# Side-chain swaps in an antibody Fv against coenzyme PQQ synthesis protein D

The target was coenzyme PQQ synthesis protein D from Bacillota: MKIKDGFLLKEIEGDCVVIPVGENLVDFNSMIVLNKTGMFLWKELGEDKSEEQLIEAVVNEYEDVDEETARRDVEEFVKILREKDLVV

The starting Fv, with heavy (HC) and light (LC) chains each numbered sequentially: VH: QVQLVQSGAEVKKPGASVKVSCKASGYTFTDDFINWVRQAPRQGLEWMGMIGPGSGFTRYAQKFKDRVTMTRDTSTSTVYMELSSLRSEDTAVYYCARLYSGRDFLAMDYWGQGTLVTVSS VL: DIVMTQTPLSLSVTPGQPASISCRSSESRNSGDGVSLIYWYLHKPGQPPQLLIYLDDIRYSGVPDRFSGSGSGTDFTLKISRVEAEDVGVYYCMQSRQTSNTFGGGTKVEIK

All structures and binding effects here were computed, and none is an experimental finding.

## Design 1: LC N30F

Applied to the starting binder, LC N30F was predicted to benefit binding. The CDR-L1 asparagine had made no consistent contact, whereas phenylalanine lay against target I12 and E13. Its ring probably helped by covering the isoleucine and the nonpolar stem of the glutamate. This design became the parent, the base for further swaps.

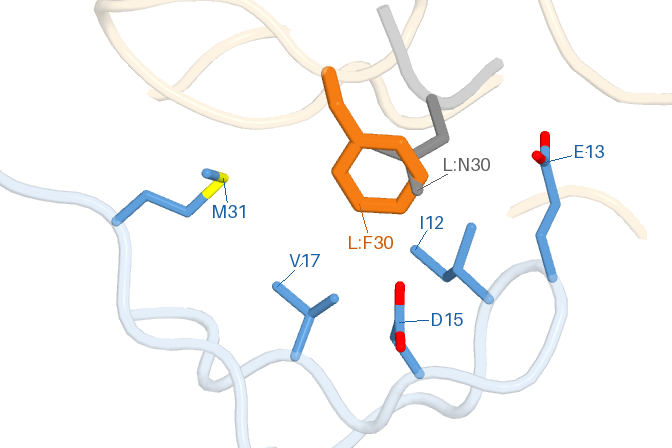
LC N30F with target I12, E13, D15, V17 and M31, showing the old side chain in gray, the new in orange and the target residues in blue. Only one of the repeated predictions is pictured each time, with dashes for its possible hydrogen bonds; some don't hold up in repeat predictions, and the text doesn't count them.

## Design 2: HC D104F

Relative to the parent, HC D104F made a far poorer predicted binder and was dropped. The CDR-H3 aspartate had only grazed target L8, yet with phenylalanine the complex could not be modelled reliably. So marginal a contact did not explain the loss.

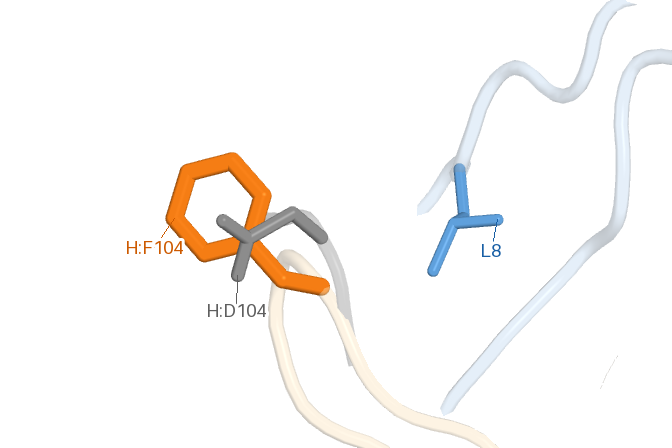
HC D104F beside target L8.

## Design 3: HC F105Y, LC V35M and LC L55D

With HC F105Y, LC V35M and LC L55D, predicted affinity fell sharply, and the parent stayed. HC F105 had brushed target L8, and LC V35 had rested on target V17 and M31. LC L55, in CDR-L2, had packed against target L8 and made a backbone hydrogen bond to target K10. The variant had no dependable binding geometry. A charge beside the target leucine may have been costly, but no swap could be blamed individually.

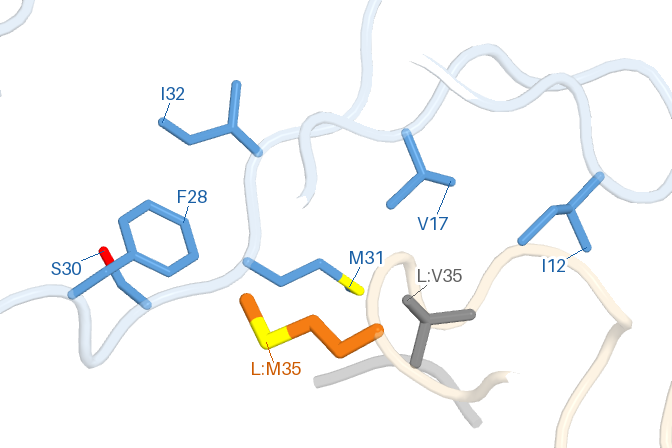
LC V35M, overlaid on the parent's pose, with target I12, V17, F28, S30, M31 and I32.

## Design 4: HC G102S

When HC G102S was applied, modelled binding strengthened, and the swap was carried forward. Glycine in CDR-H3 had skimmed target L8, and serine added only a faint touch on target V21. These contacts explained little, though replacing flexible glycine may have steadied the loop.

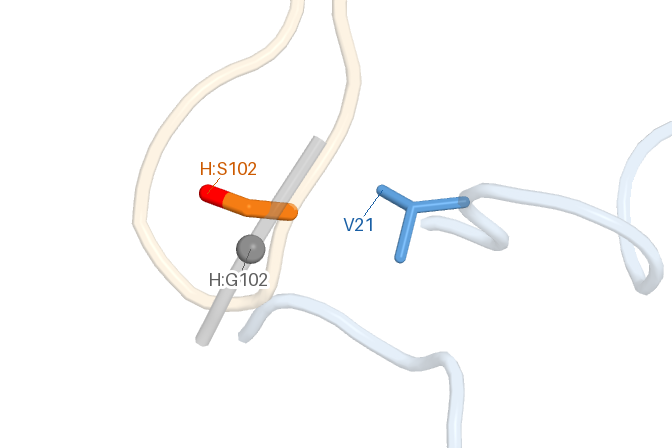
HC G102S near target V21.

## Design 5: HC S102M

HC S102M rendered the binder far less sticky in the prediction, so serine stayed. Its light contacts with target L8 and V21 disappeared, and methionine found no lasting partner. The position seemed poorly suited to a long, nonpolar side chain, despite those hydrophobic neighbors.

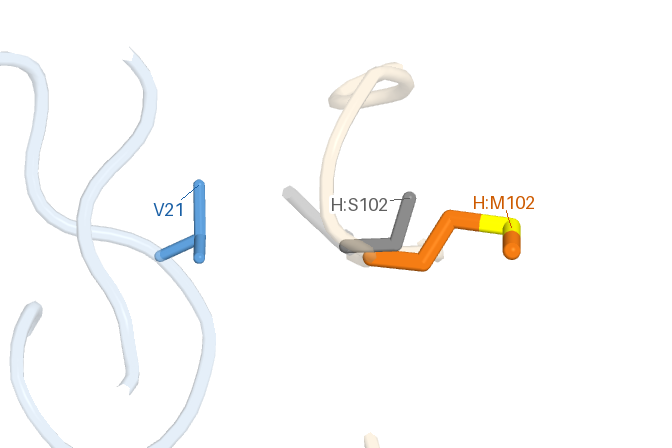
HC S102M near target V21.

## Design 6: HC S102D, HC R103P and LC Q98L

Applied together, HC S102D, HC R103P and LC Q98L were predicted to benefit binding, and all three entered the parent. HC D102 kept serine's glancing contacts. HC P103, like the arginine, brushed target F7 and L8, and it also reached target L9 and V21.

In CDR-L3, LC Q98 had lain against target P20, F28 and N29, hydrogen bonding to the backbone of F28. Leucine gave up that bond and settled against target P20, L25, S30 and M31. This largely nonpolar patch plausibly suited leucine, and proline may have stiffened CDR-H3, but the gain could be credited only to the set.

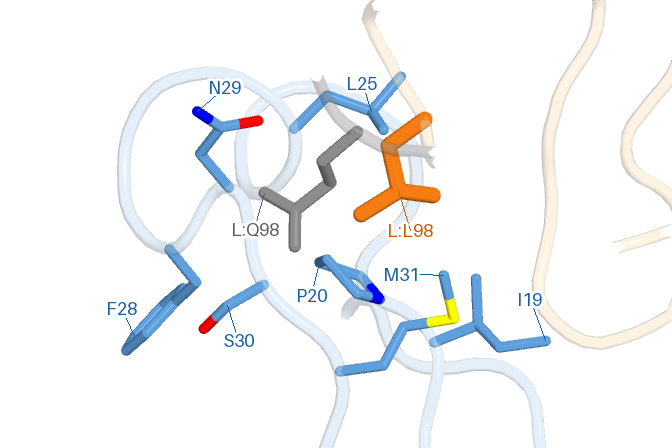
LC Q98L among target I19, P20, L25, F28, N29, S30 and M31.

## Design 7: LC L55Q

Compared with the parent, LC L55Q gave a much poorer computed binder and was set aside. Leucine had packed against target L8 and K10, while glutamine made only a backbone hydrogen bond to K10. A new contact between HC L106 and target V21 did not compensate. The target leucine and the lysine's hydrocarbon stem apparently needed a nonpolar partner.

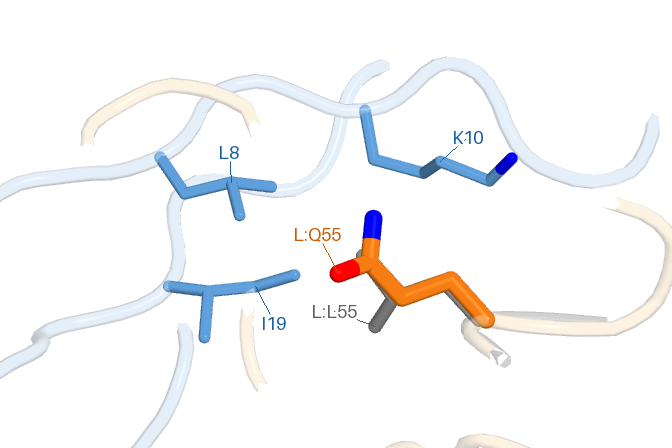
LC L55Q with target L8, K10 and I19.

## Design 8: LC L98G

The LC L98G variant's predicted affinity decreased, so leucine was retained. Its packing against target P20, L25, S30 and M31 shrank to a slight touch on L25. Elsewhere, HC L106 and LC F30 gained contacts while LC V35 and LC L37 lost some. Removing the side chain probably left the nonpolar patch poorly covered.

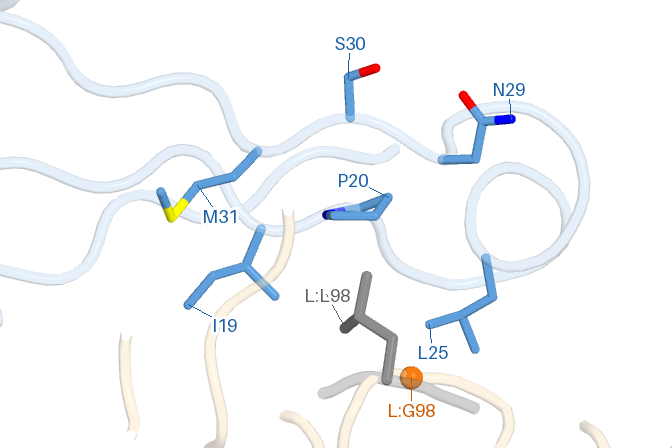
LC L98G among target I19, P20, L25, N29, S30 and M31.

## Design 9: HC F105I, LC S31P and LC V35F

When HC F105I, LC S31P and LC V35F were applied, binding was expected to weaken, and none was kept. HC residue 105 still only grazed target L8, and LC P31 brushed target V33 where serine had had no regular contact. LC F35 kept valine's partners, target V17 and M31, and added target I12, but LC R29 and LC F30 both lost I12. The larger ring may have displaced its CDR-L1 neighbors, although its effect was not isolated.

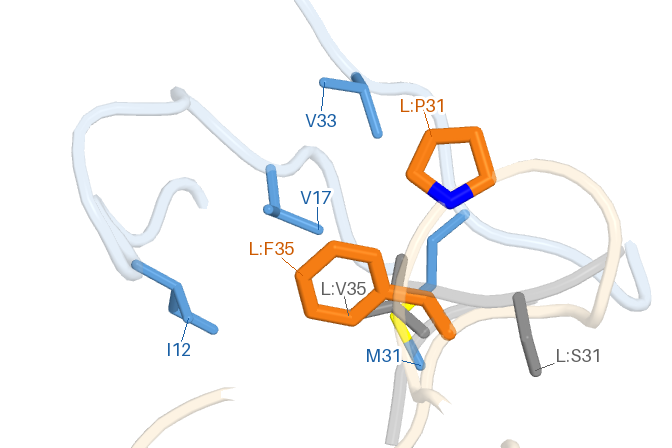
LC V35F and LC S31P with target I12, V17, M31 and V33.

## Design 10: HC G52Y

HC G52Y left the modelled binder about as sticky as before, and the parent stood. The CDR-H2 glycine had made no persistent contact, while tyrosine leaned on target V26. HC F57 already lay against that valine, so another ring perhaps had little to add.

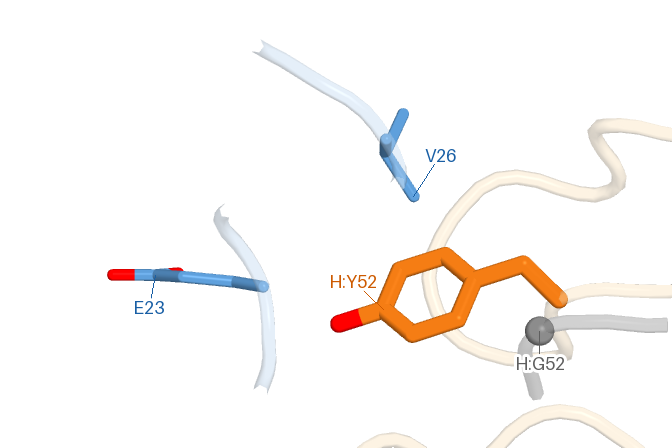
HC G52Y with target E23 and V26.

## Design 11: LC R29F, LC F30L and LC T99Q

In combination, LC R29F, LC F30L and LC T99Q were predicted to be highly detrimental to binding and were discarded. LC R29 and LC F30 had both covered target I12 and E13, with the arginine forming a salt bridge to E13. Afterwards, LC F29 had no stable contact and LC L30 merely skimmed target M31. LC residue 99 traded a hydrogen bond with target N29 for one with the backbone of target L25. Losing both charge pairing and packing in CDR-L1 was a likely cause, though the swaps were not separated.

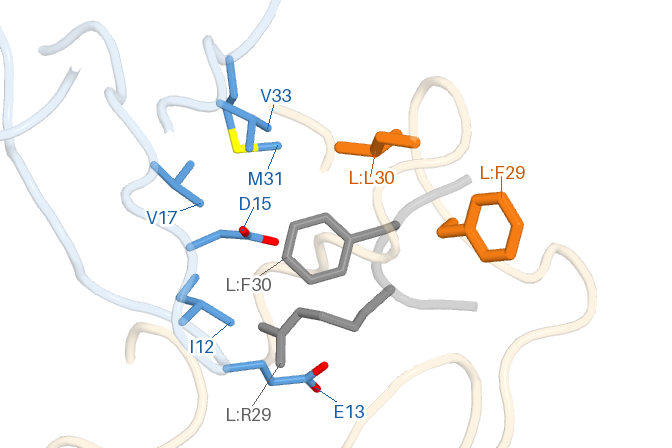
LC F30L and LC R29F with target I12, E13, D15, V17, M31 and V33.

## Design 12: LC T99A

Relative to the parent, LC T99A made a roughly equivalent predicted binder and was not adopted. Alanine lost the CDR-L3 hydrogen bond to target N29 and formed no steady contact. Meanwhile, LC F30 gained target V17 and LC L98 lost target L25. The bond seemed to be worth little, as often happens when water can satisfy the same polar groups.

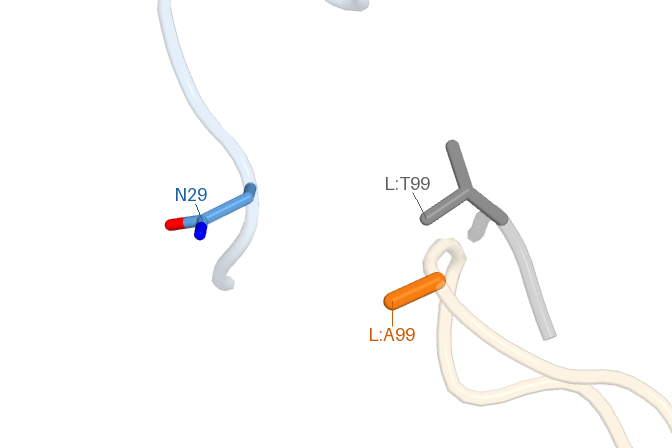
LC T99A beside target N29.

## Design 13: HC F105I, HC M108F and LC V35F

With HC F105I, HC M108F and LC V35F, computed affinity decreased, and the parent remained. In CDR-H3, residue 105 still skimmed target L8, and neither side chain at 108 engaged the target. LC F35 again added target I12 to V17 and M31, while LC R29 lost I12 and LC F30 lost both I12 and target E13. This supported the idea of crowding in CDR-L1, but HC F105I was also shared with design 9 and could have contributed.

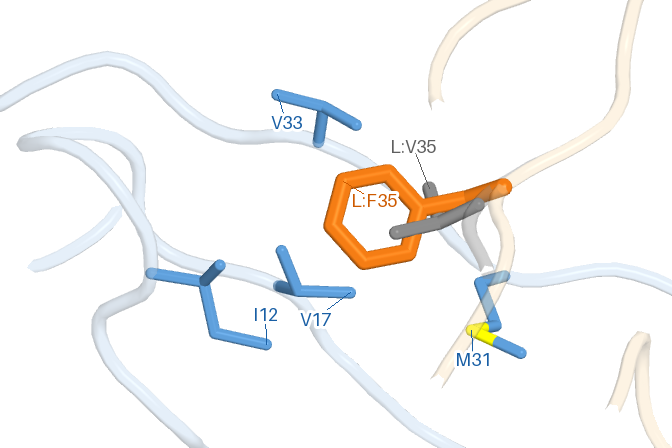
LC V35F with target I12, V17, M31 and V33.

## Design 14: HC S55G

When HC S55G was applied, binding was predicted to persist about unchanged, and serine was kept. The CDR-H2 serine had only brushed target V26, and glycine lost that touch, which apparently mattered little.

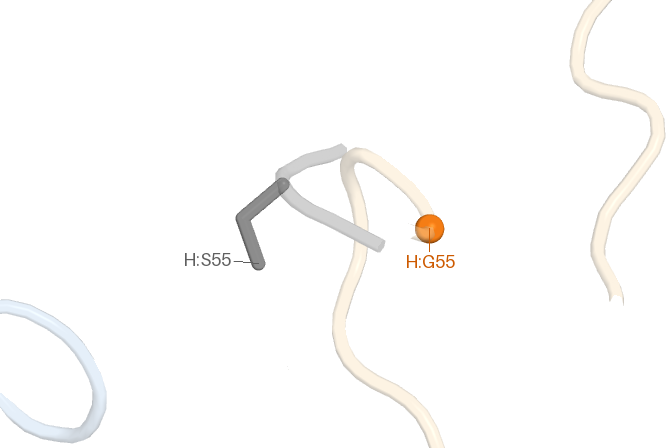
HC S55G, with the parent overlaid on the new pose and no target residue near enough to draw.

## Design 15: HC S55Q, HC S101I and LC L98W

HC S55Q, HC S101I and LC L98W rendered the binder far less sticky in the model and were dropped. No trustworthy arrangement of the complex emerged. In the parent, HC S55 had grazed target V26, HC S101 had rested on target V21 while hydrogen bonding to the backbone of target G22, and LC L98 had covered the patch around target P20. Isoleucine lacked serine's hydroxyl, and tryptophan may have been too bulky, but the cause remained unresolved.

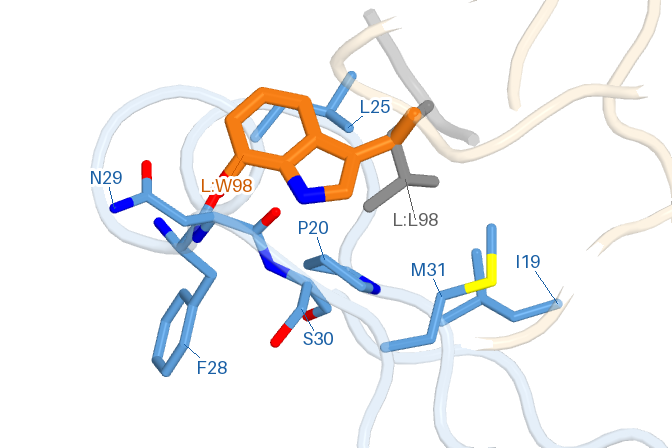
LC L98W among target I19, P20, L25, F28, N29, S30 and M31.

## The final design and what the predictions favored

Design 6 ranked best overall, with a confidently modelled interface and far better predicted binding than the start. It carried HC G102D, HC R103P, LC N30F and LC Q98L.

Its sequence was: VH: QVQLVQSGAEVKKPGASVKVSCKASGYTFTDDFINWVRQAPRQGLEWMGMIGPGSGFTRYAQKFKDRVTMTRDTSTSTVYMELSSLRSEDTAVYYCARLYSDPDFLAMDYWGQGTLVTVSS VL: DIVMTQTPLSLSVTPGQPASISCRSSESRFSGDGVSLIYWYLHKPGQPPQLLIYLDDIRYSGVPDRFSGSGSGTDFTLKISRVEAEDVGVYYCMQSRLTSNTFGGGTKVEIK

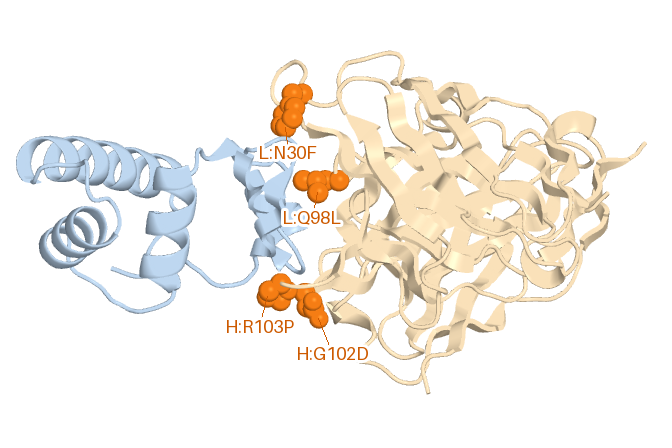
The final complex, with the target in pale blue, the binder in pale orange and side chains that differ from the start as orange spheres.

The predictions favored well-fitted nonpolar side chains on the light chain: an aromatic ring at LC 30 against target I12 and E13, leucine at LC 55 against target L8 and K10, and leucine at LC 98 against target P20, L25 and M31. Compact LC V35 covered target V17 and M31, and LC L37 covered target I19 and M31. Complementary charges accompanied this packing, pairing LC R29 with target E13 and LC D57 with target K10.

On the heavy chain, aromatic F33 and F57 met the target helix at L25 and V26, while small, polar S101 engaged target V21 and G22. Like the charge pairs, these contacts were never tested individually. A short polar residue was favored at HC 102.

The predictions argued against glutamine at LC 55, glycine at LC 98, and large hydrophobic residues at HC 102 or HC 104. Combinations that enlarged LC 35 or LC 98, or replaced LC R29 and LC F30, also fared poorly. An added contact was no guarantee of better predicted binding, particularly when neighboring residues lost theirs.